# Fitting an antibody to a charged face of an RGA5-like protein

A helix studded with lysines and arginines invites an acidic partner, but the same side chains have long hydrocarbon stems that can suit a greasy one. Add a nearby aspartate and an exposed strand, and a binder has competing chemistries to satisfy. This is the problem posed by our target, a sequence from the disease resistance protein RGA5-like isoform X1 of Diospyros lotus.

Target sequence: MIRAGQDKKQRIVIKLTMKSPKDRSKAMTIATKAAVSGNVSVKFEGEEKDKLVVIGNRVDHTALMKLLRKKVDRHASLEEVKEVEDIPA

Starting antibody Fv: VH: EVQLVESGAEVKKPGSSVKVSCMASGGTYRLYDDSWVRQAPGQGLEWMGGINHSSGRTNYAQKFQGRVTITADASTSTVYMELSSLRSEDTAVYYCAREIIAINGKPGVDGMDVWGQGTTVTVSS VL: QSALTQPASLSGSPGQSITISCSGSSSNIGDGNFVSWYQQHPGKAPKLIIYDVSNRPSGVSDRLSGSKSGTTASLTISGLQAEDEADYYCSSLDSNDNDVFGGGTKLTVL

Co-folded model of the target and the binder:
């Protein structure tokens, strides 16, 4: 018997104020490591490219926000957390 | 609307273990963190450890030196704290507390905004 | 010994303002704006009153305000009322990203 089903991915949107390209690189690195499974999509969105978008399984939102606020922007704020359809890697 | 209901009071002998449960009722969200915080009589709040339910990550305060274990059962919406090798100074009220990460796609507050009623654990000979 | 230092007690008269300090270090309060405040009345569980330094949860009076400067966080209660008499705890993250509470402040309204 084959069980059908897939884990739901989470979409997380974080607003960041980044002062330099170095901050942007740190944010990408931190976000890439946030998913337990390691299968994560990370990009910047918005007119000012100030919204970090993380899509992945079983993302540790608390750990992610702690690292971003400590290493990138102490005012980083969580704007969206929701479940989305699985997206092929 | 979410309530955390803890298990009943316990009286324990030194050297034994205690396992306190904390069950969510009135609404369950899968995106939350739970912590255990204790308060000895007349003393302040002391964070013991926590669990992120999305990742399964646990963190523990150094003071408890591997004596505390936090586990969860998603099917019953219950989180547990087990403290072993009990001493008289472990006599305290034990609170579970929850940070709700998201409600219906919108962020919750960044803090422990839901608390259980507390479980009194008394350690005496 | 807590990494976050609060005065053990403070008092004020009805209608006055009072400020409770929470002194930490560059590795906790000075890092990341992870500062919360909790109010606890006798026999009750703590209640979150301030998060992220200065934000109030829904239902918390605007007489309560939070701030920080460097490694010290502050809770200010204006228009002091009898129901403000309680214990107050600050909280932050330590260098291991574990939560830590201050020692607490007993506020008396005289």
């Amino acid at each position: 018997m084959i069980r059908a089903g897939q884990d739901k991915k989470q979409r997380i949107v974080i607003k960041l104020t980044m002062k330099s390209p170095k901050d942007r690189s740190k944010a990408m690195t931190i976000a890439t490591k946030a998913a337990v499974s390691g299968n994560v999509s990370v990009k910047f969105e918005g007119e000012e490219k100030d919204k970090l978008v993380v899509i992945g399984n079983r993302v540790d939102h608390t750990a992610l926000m702690k690292l971003l606020r400590k290493k990138v922007d102490r005012h980083a704020s969580l704007e969206e957390v929701k479940e989305v359809e699985d997206i092929p890697a | 609307e979410v309530q955390l209901v803890e298990s009943g009071a316990e009286v324990k002998k030194p050297g034994s273990s205690v396992k306190v449960s904390c069950m969510a009722s009135g609404g369950t969200y899968r995106l939350y963190d739970d912590s255990w915080v204790r308060q000895a009589p007349g003393q302040g709040l002391e964070w013991m450890g926590g669990i992120n339910h999305s990742s399964g990550r646990t963190n523990y305060a150094q003071k408890f030196q591997g004596r505390v274990t936090i586990t969860a059962d998603a099917s019953t919406s219950t989180v547990y704290m087990e403290l072993s090798s009990l001493r008289s100074e472990d006599t305290a009220v034990y609170y579970c507390a929850r940070e709700i990460i998201a409600i219906n796609g919108k962020p919750g507050v960044d803090g422990m905004d839901v608390w259980g009623q507390g479980t009194t654990v008394t350690v005496s000979s | 010994q807590s990494a976050l230092t609060q005065p053990a007690s403070l008092s004020g008269s009805p209608g006055q303002s009072i400020t409770i300090s929470c002194s930490g270090s560059s590795s906790n309060i000075g890092d990341g704006n992870f500062v919360s405040w909790y109010q606890q009345h006798p026999g009750k569980a703590p209640k979150l009153i301030i998060y992220d330094v200065s934000n109030r949860p829904s239902g918390v009076s605007d007489r309560l305000s939070g701030s920080k400067s460097g490694t010290t966080a502050s809770l200010t209660i204006s228009g002091l009322q009898a129901e403000d008499e309680a214990d107050y705890y600050c909280s932050s993250l330590d260098s291991n990203d574990n939560d830590v509470f201050g020692g607490g402040t007993k506020l008396t309204v005289l």

Every structure here is predicted, and every effect on binding is a computational judgment of that modelled interface, not a measurement. Numbering runs sequentially along each chain. Antibody residues are marked VH or VL, and unmarked residues are the target's. Each candidate is built on the best design so far, the baseline, and compared with it.

## 1. What happens to predicted binding with VH Leu31Phe + VL Gly32Ser?

It probably improves. In CDR-H1, VH Leu31 rests against Gln10 and Val81; the phenylalanine keeps both and also reaches His61 and Lys82, plausibly because a broad ring covers more of this patch. VL Ser32 makes no lasting contact where the glycine only grazed the target. Nearby, VH Arg30 gains a salt bridge to Glu83. The mutations are not tested separately, and both enter the baseline.

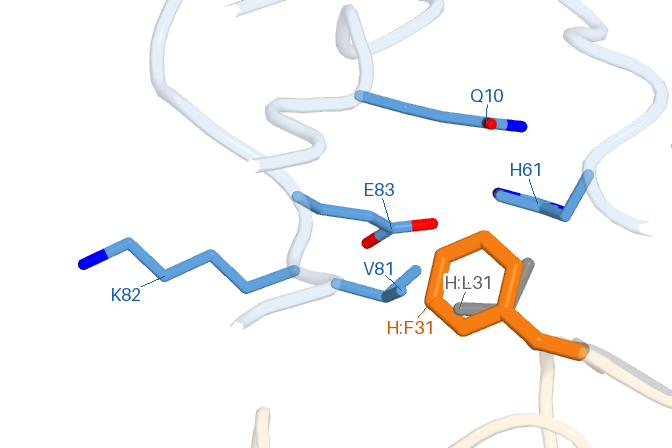
VH Leu31Phe beside Gln10, His61, Val81 and Lys82, with the old side chain gray, the new one orange and target residues blue. Here and below, any dashes link polar atoms that lie close in one sampled model; only those that persist from model to model count as bonds in the text.

## 2. Does VH Ser54Glu + VL Gly30Tyr weaken or strengthen modelled binding?

It weakens it sharply, and the candidate cannot be placed reliably. In the baseline, VH Ser54 brushes Gln10, Arg58, Val59 and His61, while the VL Gly30 backbone hydrogen-bonds to Arg74. Glutamate may be unwelcome near Asp60, or tyrosine may distort the glycine's loop.

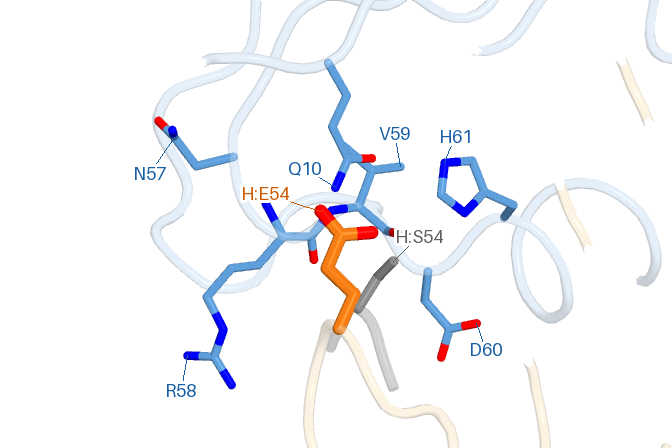
VH Ser54Glu, overlaid on the baseline pose near Gln10, Arg58 and Asp60.

## 3. Might VH Phe31Ser + VH Ala102Lys be expected to bind more poorly?

Yes, poorer binding is expected. Serine gives up the ring's broad contact and only skims His61 and Val81. In CDR-H3, lysine hardly reaches Val81, where alanine sat snugly, and the backbone hydrogen bond from VH Gly105 to Val81 disappears. This valine seems to favor nonpolar company.

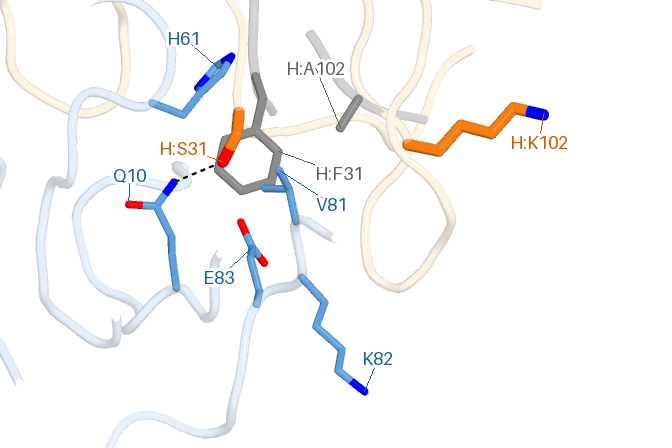
VH Phe31Ser + VH Ala102Lys around His61, Val81 and Lys82.

## 4. In the model, does VH Ala102Ile + VL Asp97Gln tighten or loosen the complex?

It loosens the modelled complex. VH Ile102 still meets Val81, but the VH Gly105 backbone bond is lost again, suggesting that extra bulk displaces the loop. In CDR-L3, glutamine keeps a backbone hydrogen bond with Lys66 but gives up the aspartate's salt bridge to Lys70.

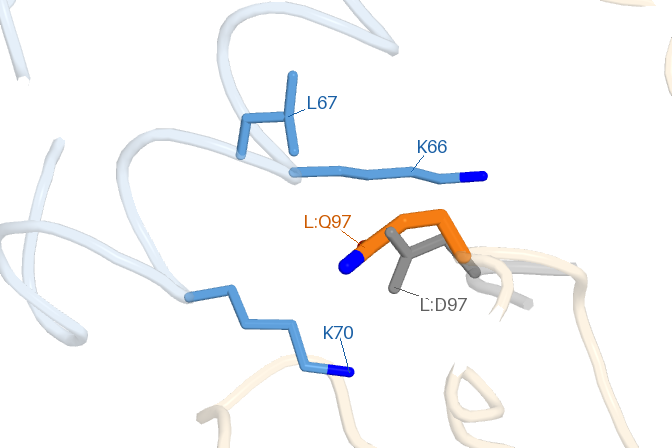
VL Asp97Gln beside Lys66, Leu67 and Lys70.

## 5. Is VL Ser32Gly + VL Asn33Asp predicted to bind less well than the baseline?

Yes, much less well, with no dependable pose. The first mutation restores the starting glycine. The second replaces an asparagine that hydrogen-bonds to His75 and the Arg74 backbone. Aspartate looks attractive beside arginine, but it lacks the amide's hydrogen-bond donor, which may matter more.

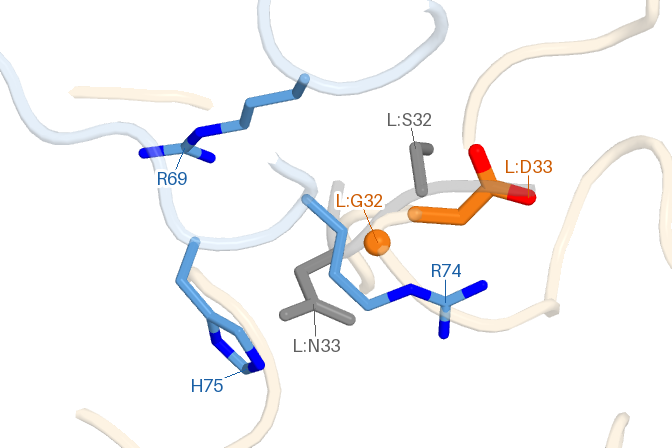
VL Ser32Gly + VL Asn33Asp, overlaid on the baseline pose near Arg69, Arg74 and His75.

## 6. How does predicted binding respond to VH Ser55Asp + VH Ala102Phe?

It probably deteriorates, and the binder's position is uncertain. VH Ser55 in CDR-H2 hydrogen-bonds to Asp60, so aspartate would set acid against acid. Phenylalanine may also crowd the space that VH Ala102 occupies beside Val81.

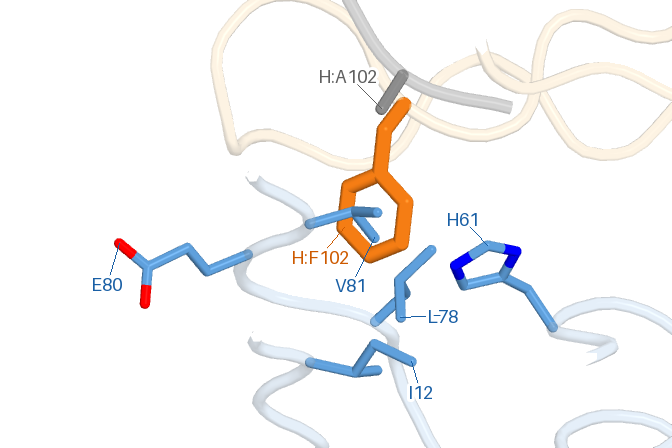
VH Ala102Phe, overlaid on the baseline pose near His61, Leu78 and Val81.

## 7. Does VH Asp33Ile + VH Ser54Leu strengthen or weaken binding in the model?

It strengthens predicted binding. VH Leu54 settles against Gln10, His61 and Val81, far more closely than serine met the target. Isoleucine forfeits the hydrogen bond from VH Asp33 to Thr62, and VH Asn52 and VH Ser55 lose theirs to Asp60. The added nonpolar contact may outweigh those losses, and both mutations are carried forward.

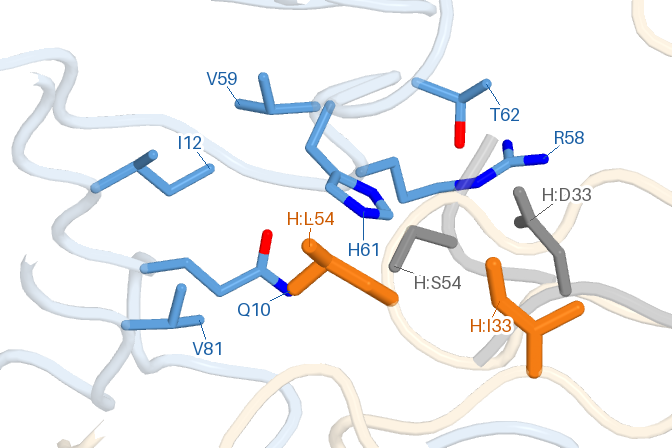
VH Asp33Ile + VH Ser54Leu among Gln10, His61, Thr62 and Val81.

## 8. Should we expect poorer binding from VH Arg30Ala + VH Ile51Met?

Yes, far poorer binding is expected. Alanine removes the salt bridge to Glu83, while neither residue at VH 51 holds a contact with the target. The pose shifts, pulling VH Phe31 off Lys82 and Glu83 and VH Leu54 off Val81. The arginine may anchor this edge, though methionine could also reshape CDR-H2 from within.

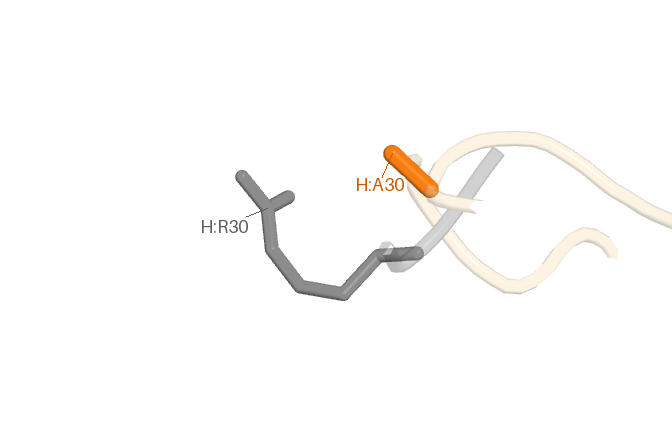
VH Arg30Ala, with the old binder overlaid on the new pose and no target residue near enough to draw.

## 9. Is the modelled complex tighter or looser with VH Gly105Leu + VL Asp31Gln?

The prediction is much looser, with no trustworthy arrangement. VH Gly105 pairs backbone to backbone with Val81, a geometry that may not tolerate a side chain. VL Asp31 forms a salt bridge with Lys70, which neutral glutamine cannot reproduce.

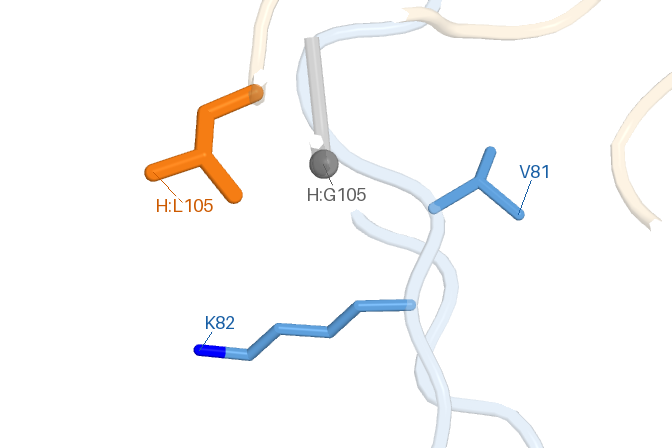
VH Gly105Leu, overlaid on the baseline pose beside Val81 and Lys82.

## 10. Does VH His53Arg + VH Gly105Lys bind less well in the prediction?

Yes, it is predicted to bind far less well, and its placement is unreliable. VH His53 has no stable target contact to lose. Lysine again replaces the glycine paired with Val81 and brings positive charge near Lys82. Glycine may be needed in this pose, although neither replacement is tested alone.

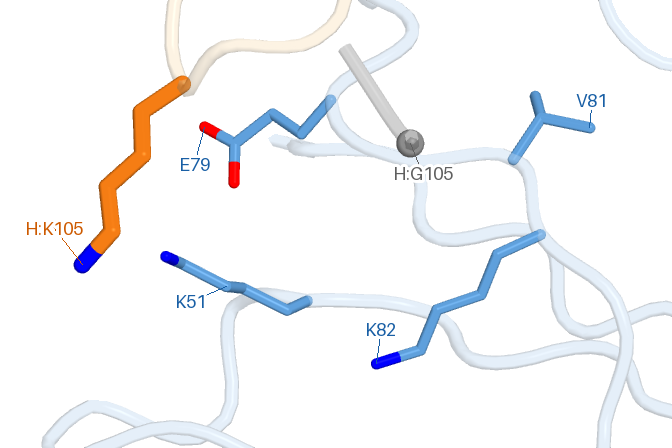
VH Gly105Lys, overlaid on the baseline pose near Glu79, Val81 and Lys82.

## 11. What does VH His53Glu + VH Ser55Trp do to predicted binding?

Binding probably declines. VH Ser55 touches Asp60 and bonds to Arg58 through the backbone; tryptophan spreads across Val36, Arg58 and Asp60 and hydrogen-bonds to the Arg58 and Val59 backbone. VH Glu53 only grazes Thr62. These richer contacts belong to a different pose and do not explain the decline.

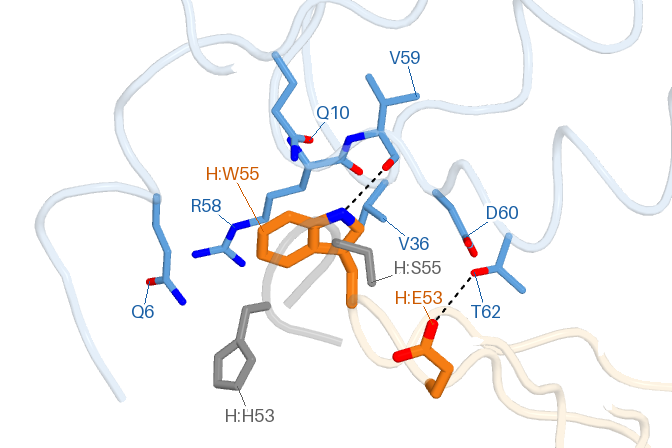
VH His53Glu + VH Ser55Trp near Val36, Arg58, Asp60 and Thr62.

## 12. Does VH Leu54Phe + VH Ala102Leu weaken or strengthen predicted binding?

The model says it weakens it greatly, and finds no convincing pose. VH Leu54 and VH Ala102 both already touch Val81, so enlarging them together may overfill the space. That would fit the earlier candidates with bigger residues at VH 102.

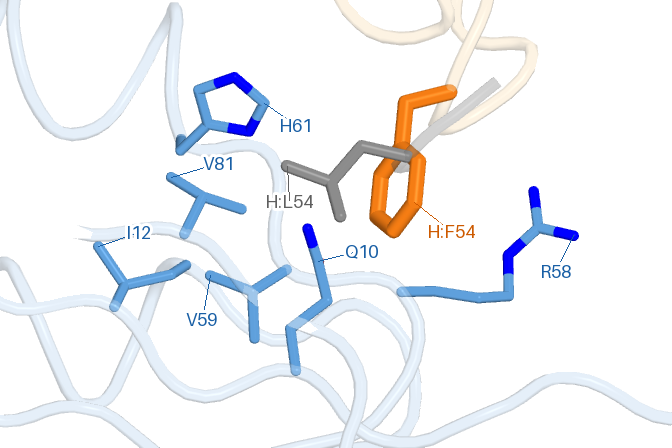
VH Leu54Phe near Gln10, His61 and Val81.

## 13. Might VH Ile33Tyr + VH Gly56Met be expected to bind more poorly?

Yes, much poorer binding is expected, with the geometry unresolved. VH Ile33 lies lightly against His61 and Thr62, and VH Gly56 skims Arg58. Tyrosine may be too large, or methionine may strain the CDR-H2 turn, but the contacts cannot say which.

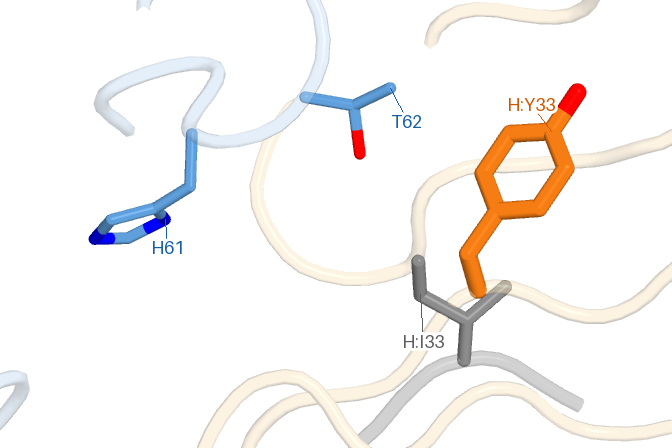
VH Ile33Tyr beside His61 and Thr62.

## 14. In the model, does VH Ile33Asp + VL Asp97Leu tighten or loosen the complex?

It tightens the modelled complex greatly. VL Asp97 has a salt bridge to Lys66 but sits close to the like-charged Asp60. Leucine instead nestles among Ala63, Lys66, Leu67 and Lys70, presumably using the lysines' hydrocarbon stems, a contact that glutamine did not make.

The restored VH Asp33 hydrogen-bonds to Thr62, despite its own proximity to Asp60. The pose shifts: VH Asn52 and VH Ser55 regain their bonds to Asp60, while VH Leu54 leaves His61 and Val81. The pair shares the credit and joins the baseline.

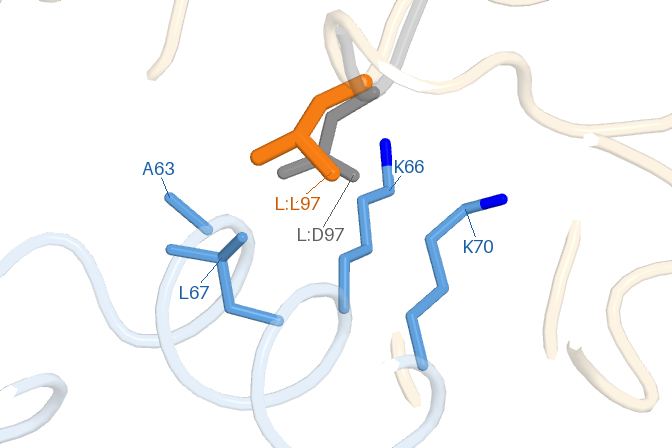
VL Asp97Leu among Ala63, Lys66, Leu67 and Lys70, with the old binder overlaid on the new pose.

## 15. Is VH Asn52Thr + VH Ile103Val predicted to bind less well than the baseline?

Yes, far less well. Threonine loses the asparagine's hydrogen bond to Asp60, and the VH Ser55 bond goes too. Valine no longer holds the isoleucine's contact with Leu78 and Glu79. Both replacements look conservative, but each seems to fall short of its partner.

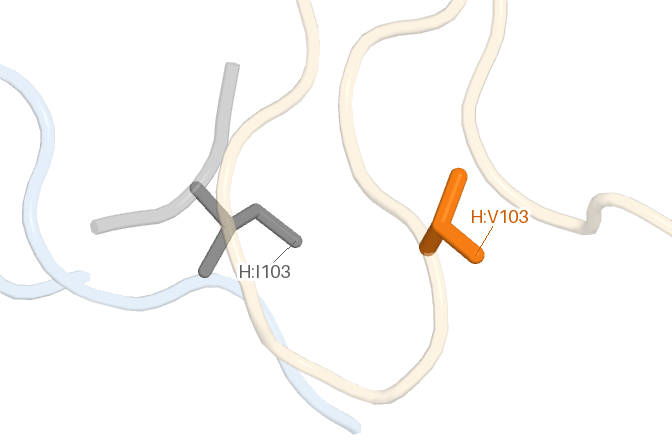
VH Ile103Val, with the old binder overlaid on the new pose and no target residue within drawing range.

## 16. What happens to modelled binding with VH Arg57Lys + VH Ile103Leu?

It probably deteriorates badly. VH Arg57 lies against Ala63 and forms a salt bridge with Asp60, which lysine scarcely reaches; the VH Ser55 bond to Asp60 also breaks. VH Leu103 keeps Leu78 but trades Glu79 for Glu80. Preserving charge and hydrophobicity is apparently not enough when shape changes.

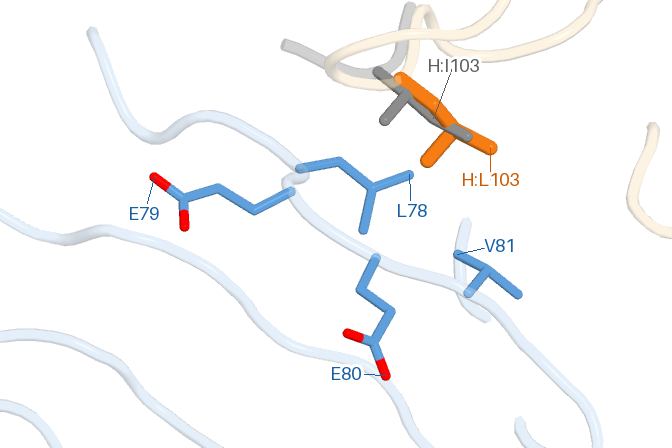
VH Ile103Leu beside Leu78, Glu79 and Glu80.

## 17. Does VH Arg57Met + VL Ser32Tyr strengthen or weaken predicted binding?

It weakens it severely in the model, leaving no credible pose. Methionine cannot form the arginine's salt bridge to Asp60. VL Ser32 now rests against Lys70, where a tyrosine ring may not fit.

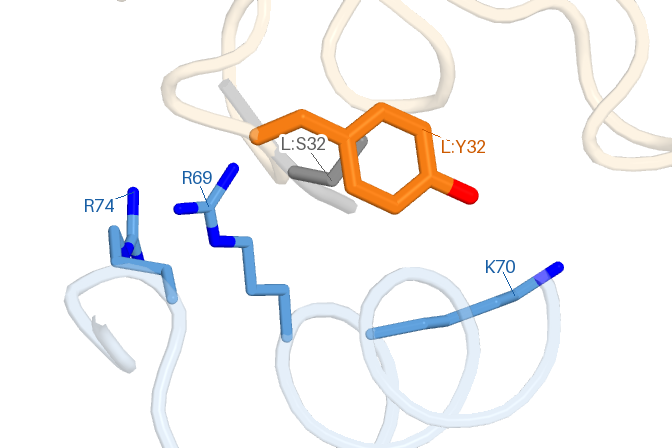
VL Ser32Tyr near Arg69, Lys70 and Arg74.

## What this target wants from a binder

The best design is candidate 14, which differs from the start by VH Leu31Phe + VH Ser54Leu + VL Gly32Ser + VL Asp97Leu. Its interface is confidently modelled, and it is predicted to bind far better than the starting antibody.

Final sequence: VH: EVQLVESGAEVKKPGSSVKVSCMASGGTYRFYDDSWVRQAPGQGLEWMGGINHLSGRTNYAQKFQGRVTITADASTSTVYMELSSLRSEDTAVYYCAREIIAINGKPGVDGMDVWGQGTTVTVSS VL: QSALTQPASLSGSPGQSITISCSGSSSNIGDSNFVSWYQQHPGKAPKLIIYDVSNRPSGVSDRLSGSKSGTTASLTISGLQAEDEADYYCSSLDSNLNDVFGGGTKLTVL

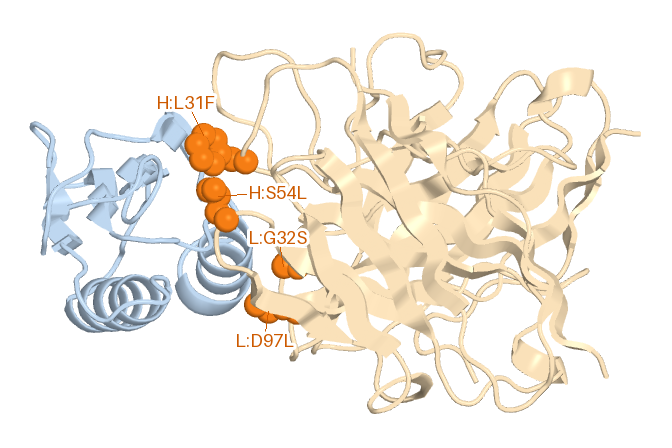
The final complex, with the target pale blue, the binder pale orange and the side chains that differ from the start as orange spheres.

The predictions favor a precise polar network around Asp60 and Thr62: VH Asn52, VH Ser55 and VH Arg57 for the aspartate, and VH Asp33 for the threonine. Along the strand, they favor an aromatic VH Phe31 over Val81 and Lys82, VH Arg30 opposite Glu83, and VH Ile103 against Leu78 and Glu79. VH Leu54 covers Gln10, and VH Ile101 meets Thr62, Met65 and Leu78.

On the basic helix, the preferred design mixes chemistries. VH Glu99, VH Asp110 and VL Asp31 pair with Lys66, Arg69 and Lys70 respectively, while the nonpolar VL Phe34, VL Leu93 and VL Leu97 lie against the helix.

Because mutations come in pairs, the warnings are inferences. The predictions argue against enlarging VH Ala102, replacing VH Gly105 or VL Gly30, adding acids to CDR-H2 near Asp60, and assuming that a similar side chain can stand in for one that already fits.